The target was a carrier domain-containing protein from the Microgenomates group.

Target sequence: MDKKSQIIKRLAEHIGVEPEDIDEDDAFLTDLHMNPMEMSDFVHSLTSLDLDVSHLNLAEIETIADLLEALGAVELS

Starting nanobody (VHH), numbered sequentially along the chain: QVQLVESGGGLVQAGGSLRLSCAASGFTSPPDEMYWYRQAPGKEREWVAAILTRFNYIEYADSVKGRFTISRDNAKNTVYLQMNSLKPEDTAVYYCYVYNGRKYWGQGTQVTVSA

The predicted pose of the binder on its target:
């Protein structure tokens, strides 16, 4: 499972939905209703996937796509 | 031993202002993630504001945007909530919440806004 798929699966588990129900254009706060504490919990959990979260700028991360780009988890086809 | 002590609550008329403080002590290292929550009688505790310094992130609940300002004094390990243009619906117990690998809650400070 690639890093993008692992991140999306982890997020789905965090918010209680299926990975298929997540749209990369969804905003964490307004579309997924994740407050900053929930966002922090999710981001910290990503360290188990060997991802470096220590330098994330959450002010620039609104959508799932923004997070994936910041983590270098964009898959090329 | 970790302690979170909120202060600055009280009774204020609608349109007034209050400034809450949360002094954090006993942490081995200064906490980066500090939050304000509130709970009105008979309601669930709700998020109000967050300041996550390591993530360069400050955010507010929609109901308080433009009226409340969160800030911190790193030298004092203290987070503040400046509350302006207060409304009766802001009446609640306000809680400080801190994360540093473990979750810590303060005791709360009462804010009452009269019509």
């Amino acid at each position: 499972m690639d890093k993008k798929s692992q991140i999306i699966k982890r997020l789905a588990e965090h918010i209680g939905v299926e990975p298929e129900d997540i749209d990369e254009d969804d905003a964490f706060l307004t579309d997924l209703h994740m407050n900053p504490m929930e966002m922090s919990d999710f981001v910290h959990s990503l360290t188990s996937l060997d991802l470096d979260v220590s330098h994330l700028n959450l002010a620039e991360i609104e959508t799932i796509a923004d997070l994936l780009e910041a983590l270098g988890a964009v898959e090329l086809s | 031993q970790v302690q979170l002590v909120e202060s600055g609550g009280g009774l204020v008329q609608a349109g007034g202002s209050l400034r809450l403080s949360c002094a954090a002590s006993g942490f081995t290292s200064p906490p980066d993630e500090m939050y304000w929550y509130r709970q009105a009688p008979g309601k669930e505790r709700e998020w109000v504001a967050a300041i996550l310094t390591r993530f360069n992130y400050i955010e507010y609940a929609d109901s308080v945007k433009g009226r409340f300002t969160i800030s911190r004094d790193n030298a004092k390990n203290t987070v503040y909530l400046q509350m302006n243009s207060l409304k009766p619906e802001d009446t609640a117990v306000y809680y400080c919440y801190v994360y540093n690998g473990r979750k810590y809650w303060g005791q709360g400070t009462q804010v009452t806004v009269s019509a």

All structures and binding outcomes described here were computed, and none was measured.

In trial 1, the interface of the binder's Glu59Asp/Tyr99Asn variant was predicted to be weaker than that of the starting design, which remained the parent sequence. The mutations shortened an acidic side chain in CDR2 and removed an aromatic ring from CDR3. Neither design could be placed reliably on the target, so contacts could not explain the result.

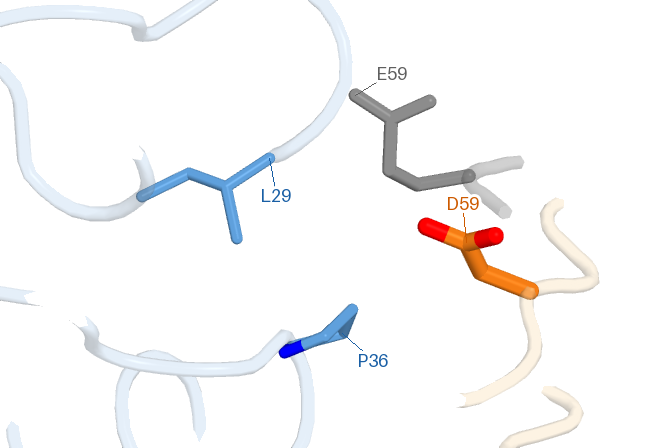
Glu59Asp with target Leu29 and Pro36, showing the old side chain in gray, the new one in orange and target residues in blue. In every panel, a dashed line is a polar contact in that particular model; the text counts only contacts that most of the models share.

In trial 2, the Glu33Asn/Tyr57Ala variant formed a looser predicted complex than the parent sequence. CDR1 lost a negative charge and CDR2 a large ring, and the binding mode remained unresolved.

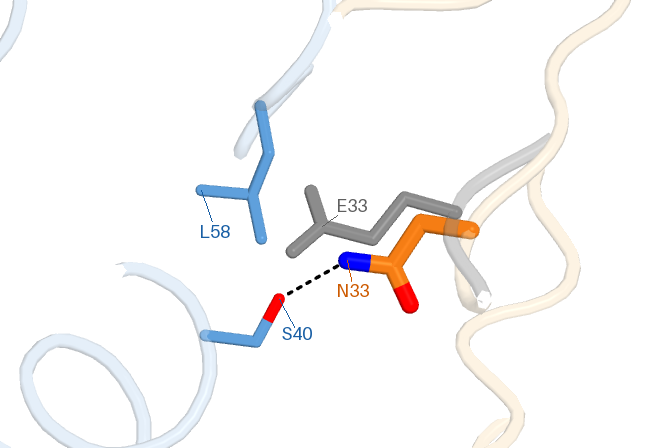
Glu33Asn with target Ser40 and Leu58, the parent superposed on the variant's pose.

Carrying Tyr57Met/Tyr97Trp in trial 3, the nanobody was expected to bind more weakly than the parent sequence. A flexible thioether in CDR2 and a larger ring in CDR3 again yielded no dependable contacts to interpret.

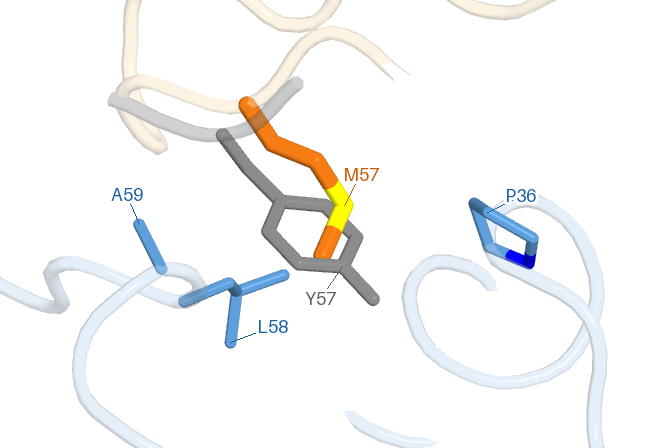
Tyr57Met with target Pro36, Leu58 and Ala59.

For the Tyr35Gly/Phe55Met variant of trial 4, the computed interface was worse. CDR1 and CDR2 each gave up an aromatic ring, possibly reducing the surface available for packing, although the binder's placement was still uncertain.

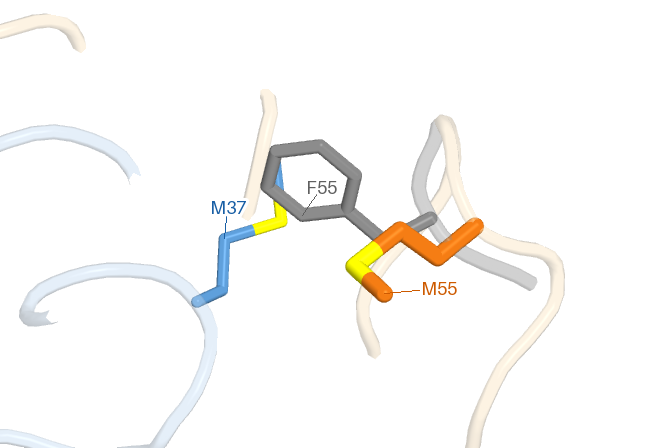
Phe55Met with target Met37, the parent superposed on the variant's pose.

In trial 5, the complex with the Arg54Lys/Tyr97Ile variant was predicted to be tighter, and both mutations were kept. A defined binding mode emerged, with binder Lys54 against target Ser54 and binder Ile97 against Met37 in a target helix. Branched, nonpolar isoleucine is a plausible partner for methionine, but either mutation could have produced the gain.

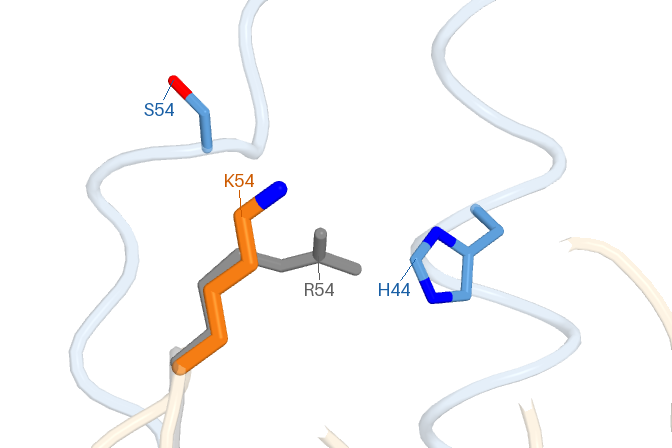
Arg54Lys with target His44 and Ser54.

With Pro31Val/Tyr57Ser in trial 6, the binder was predicted to be far weaker than the new parent sequence. Binder Tyr57 had rested on target Pro36, Leu58 and Ala59, whereas binder Pro31 had made no persistent contact. The variant had no reliable placement, perhaps because serine was too small and polar to cover that nonpolar patch.

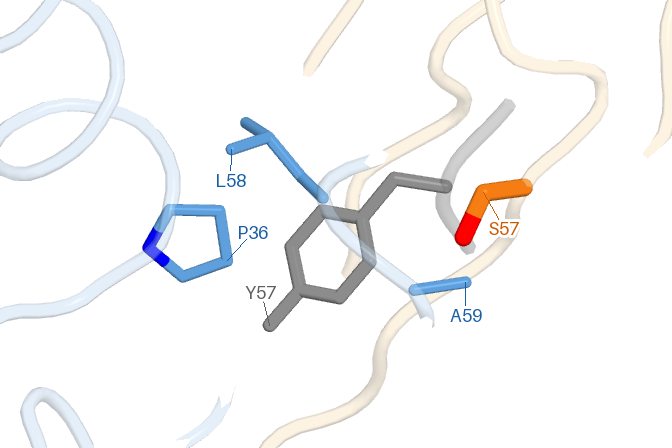
Tyr57Ser, superposed on the parent's pose, with target Pro36, Leu58 and Ala59.

For Tyr35Met/Phe55Tyr in trial 7, the modelled interface was much worse. Binder Tyr35 had contacted target Pro36 and Met37. Binder Phe55 had nestled among target Val43, His44, Leu56 and Leu58, forming a backbone-to-backbone hydrogen bond with the last. Losing the first ring, or adding a hydroxyl to the second in largely nonpolar surroundings, may explain why no clear binding mode remained.

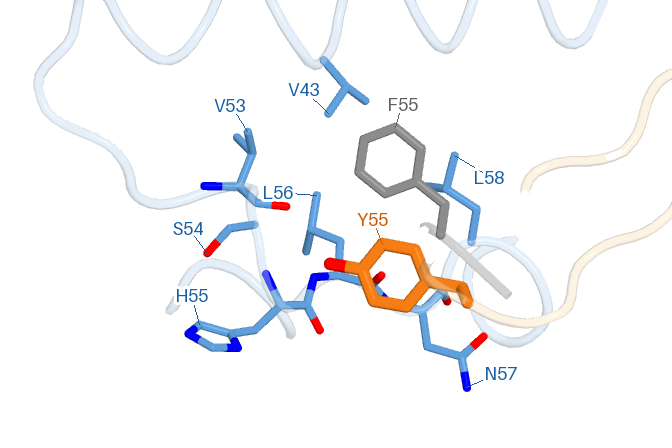
Phe55Tyr, superposed on the parent's pose, with target Val43 and Val53 through Leu58.

In trial 8, the Glu33Leu/Lys54His complex was computed to be far less tight than that of the parent sequence. Binder Glu33 had hydrogen-bonded to target Ser40 and His44, which a leucine side chain cannot do, while histidine replaced the lysine beside target Ser54. The variant's orientation was uncertain.

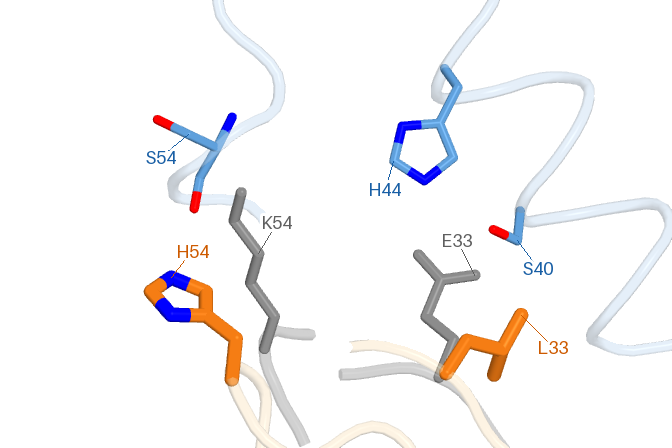
Glu33Leu/Lys54His, superposed on the parent's pose, with target Ser40, His44 and Ser54.

Carrying Phe55Thr/Tyr57Asn in trial 9, the nanobody was expected to be a much weaker binder. Both rings that had contacted target Leu58 became small polar groups. This probably stripped CDR2 of much of its hydrophobic packing, and the variant could not be positioned with confidence.

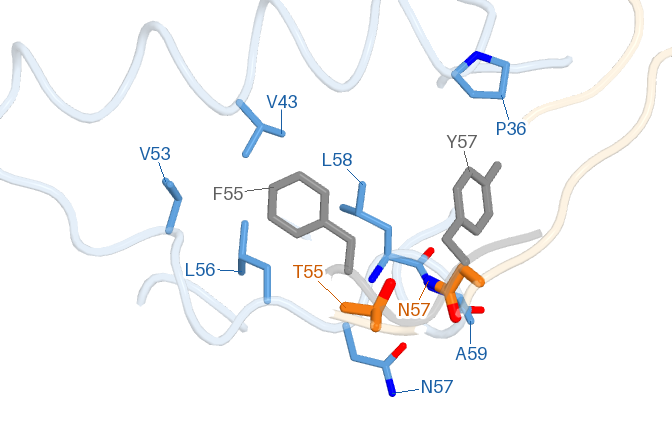
Phe55Thr/Tyr57Asn, superposed on the parent's pose, with target residues including Pro36, Val43 and Leu58.

For Glu33Asn/Tyr57Ala, applied to the current parent sequence in trial 10, the predicted interface was far worse. The shorter asparagine might not reach target Ser40 and His44, and alanine could hardly replace a ring spanning target Pro36, Leu58 and Ala59. No trustworthy arrangement emerged to test either explanation.

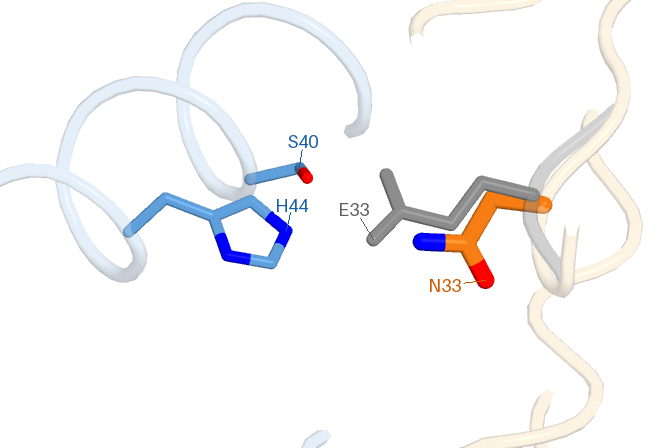
Glu33Asn, superposed on the parent's pose, with target Ser40 and His44.

In trial 11, the Pro31Val/Tyr57Ala variant formed a much looser predicted complex. As with serine, truncating binder Tyr57 removed the ring covering target Pro36, Leu58 and Ala59, and the binding mode became unclear. Both variants also carried Pro31Val, however, so an altered CDR1 conformation could have contributed.

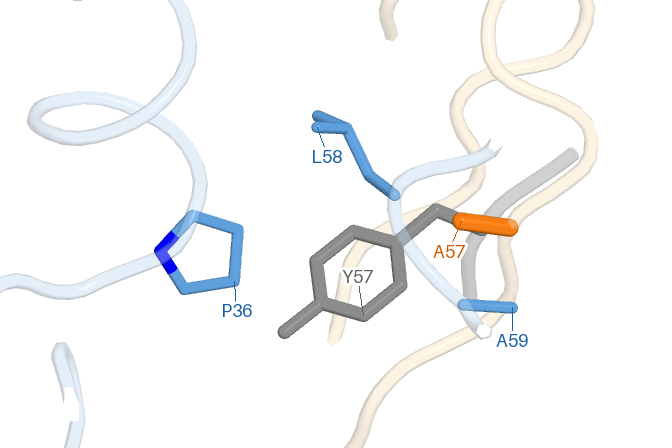
Tyr57Ala with target Pro36, Leu58 and Ala59.

With Glu33Val/Tyr35Asn in trial 12, the binder was modelled as far weaker than the parent sequence. A nonpolar side chain replaced the hydrogen-bonding partner of target Ser40 and His44, and a small polar one replaced the ring on target Pro36 and Met37. Both probably mismatched their surroundings, and no settled placement was found.

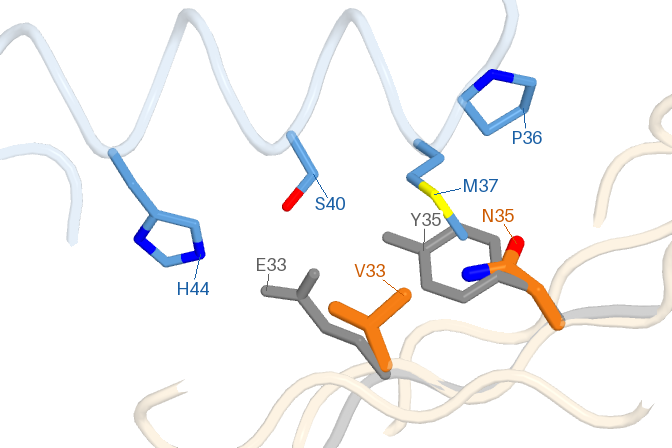
Glu33Val/Tyr35Asn, superposed on the parent's pose, with target Pro36, Met37, Ser40 and His44.

For the Asn56Phe/Tyr57Trp variant of trial 13, the predicted interface was better, and it became the parent sequence. Binder residue 56 lost its hydrogen bond to target Asn57 but still lay against it. Binder Trp57 retained the tyrosine's contacts with target Pro36, Leu58 and Ala59 and also reached Met39. The larger indole may have covered this nonpolar patch more fully, although its effect was not isolated.

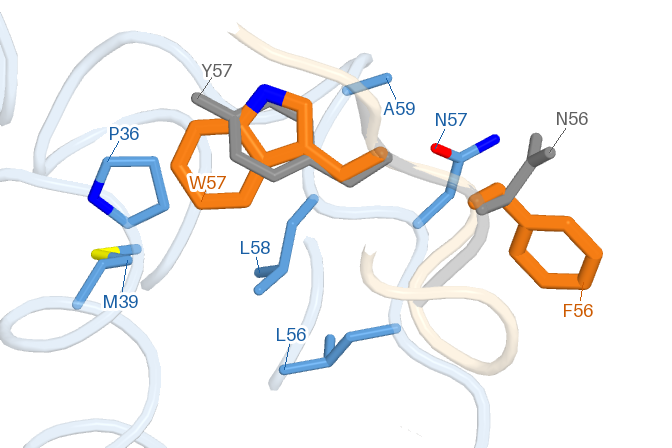
Asn56Phe/Tyr57Trp with target Pro36, Met39 and Leu56 through Ala59.

In trial 14, the Tyr35Glu/Ala50Ile complex was predicted to be far less tight. Binder Tyr35 and Ala50 had both touched target Pro36, with the tyrosine also meeting target Met37. A charge on this hydrophobic surface, or crowding by isoleucine, could account for the loss of a defined binding mode.

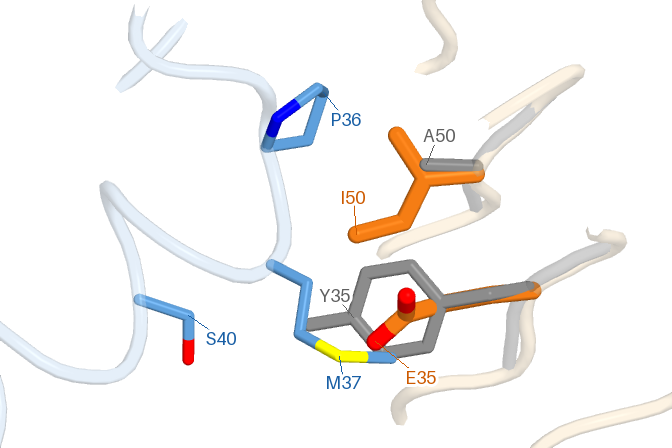
Tyr35Glu/Ala50Ile, superposed on the parent's pose, with target Pro36, Met37 and Ser40.

Carrying the reversions Phe56Asn/Ile97Tyr in trial 15, the nanobody was expected to bind more weakly than the parent sequence. Binder Asn56 recovered its hydrogen bond to target Asn57, and binder Tyr97 contacted target Met37 as isoleucine had. Elsewhere, binder Trp57 reached target Leu29, while binder Lys103 lost contact with target Met37. At least one of the replaced residues therefore seemed useful, though the contacts did not show which.

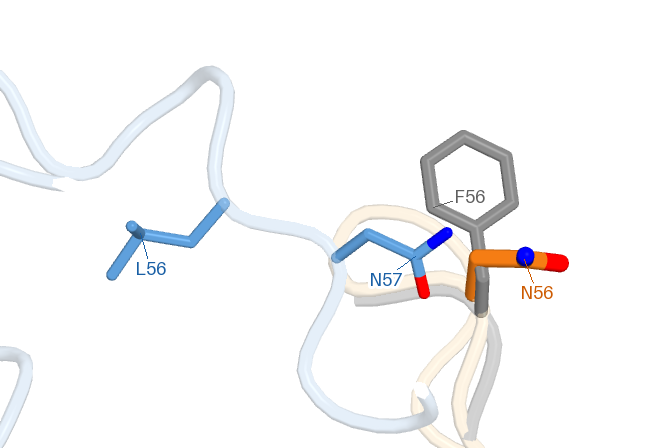
Phe56Asn with target Leu56 and Asn57.

For Thr53Ile/Glu59Val in trial 16, the computed interface improved, and both mutations were carried forward. Binder residue 53 made no lasting target contact before or after. Binder Val59 kept the glutamate's contact with target Pro36 but not with Leu29, which binder Trp57 now touched. Removing a charge beside these nonpolar residues may have helped, although an indirect effect of Thr53Ile remained possible.

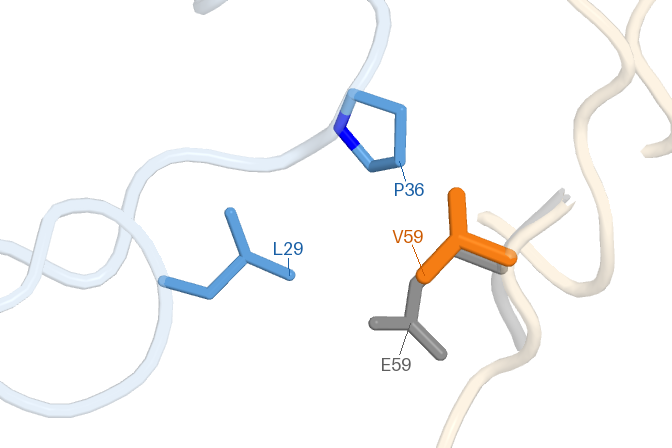
Glu59Val with target Leu29 and Pro36.

In trial 17, the Glu33Asp/Phe55Gln complex was modelled as much looser than that of the parent sequence. Binder Asp33 preserved the hydrogen bonds to target Ser40 and His44, and binder Tyr35 gained one to that serine. Binder Gln55 kept the backbone bond to target Leu58 and added a hydrogen bond to the backbone of target Val53, but lost the ring's packing against target Val43 and His44. The added polar contacts apparently could not replace aromatic packing, though the shorter acid may also have carried a cost.

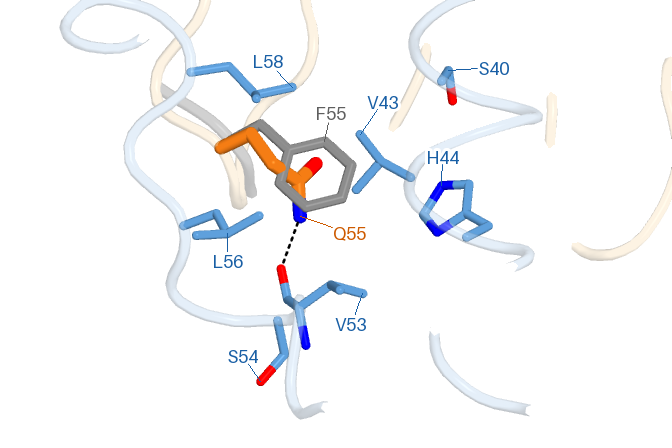
Phe55Gln with target residues including Val43, His44, Val53 and Leu58.

With Leu52Ile/Lys54Ser in trial 18, the binder was predicted to be stronger than the parent sequence, and both mutations were retained. Binder residue 52 only grazed the target, at Ser40 and Leu58 before and at Pro36 and Ser40 afterwards, and binder residue 54 stayed in marginal contact with target Ser54 and Leu56. The benefit may thus have been indirect. Binder Phe55 gained contacts with target Ser40 and Val53, and binder Tyr99 exchanged packing against target His44 for a hydrogen bond to target Asp41, which lost its salt bridge to binder Lys103.

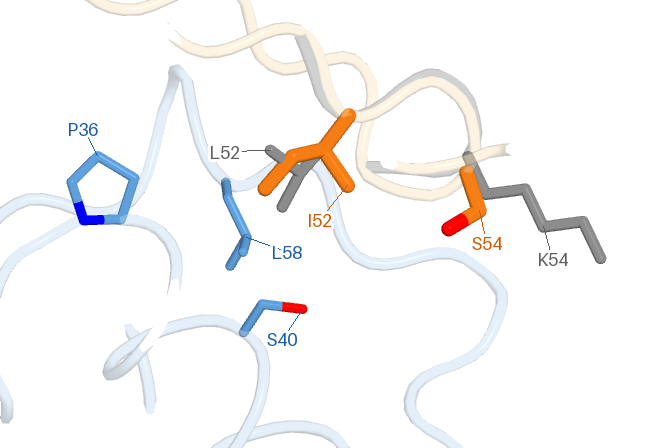
Leu52Ile/Lys54Ser with target Pro36, Ser40 and Leu58.

The best design overall carried Leu52Ile/Thr53Ile/Arg54Ser/Asn56Phe/Tyr57Trp/Glu59Val/Tyr97Ile. It was predicted to bind far better than the starting nanobody, with moderate confidence in the modelled interface.

Final sequence: QVQLVESGGGLVQAGGSLRLSCAASGFTSPPDEMYWYRQAPGKEREWVAAIIISFFWIVYADSVKGRFTISRDNAKNTVYLQMNSLKPEDTAVYYCIVYNGRKYWGQGTQVTVSA

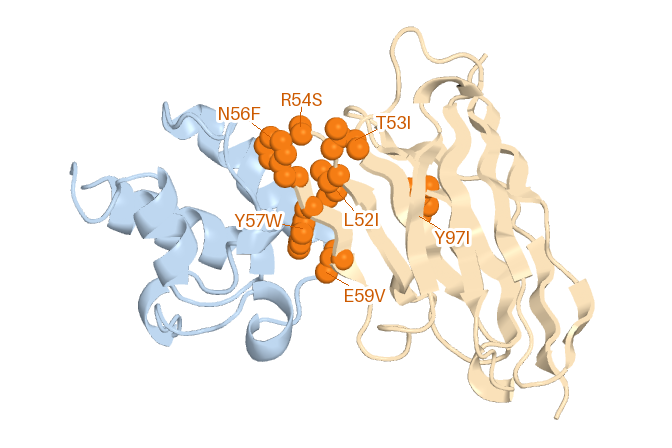
The final complex, with the target in pale blue, the binder in pale orange and side chains differing from the start as orange spheres.

Overall, the predictions favored an aromatic, hydrophobic CDR2, although paired mutations left each position's preference an inference. Binder Phe55 lay between the target's helical Ser40, Val43 and His44 and its Val53 and Leu58, with a backbone hydrogen bond to Leu58. Binder Phe56 rested on target Asn57, and binder Trp57 spanned target Leu29, Pro36, Met39, Leu58 and Ala59. The target's Pro36 and Met37 were covered by the binder's aromatic Tyr35, Tyr37 and Trp47, its small nonpolar Ala50 and Val59, and its Lys103. Hydrogen bonds linked binder Glu33 to target Ser40 and binder Tyr99 to target Asp41.

Within the binder, the predictions disfavored variants that replaced Glu33 or Tyr35, exchanged Phe55 even for tyrosine, or lacked an aromatic ring at position 57. They favored broad nonpolar coverage of this target, and extra hydrogen bonds did not appear to compensate for its loss.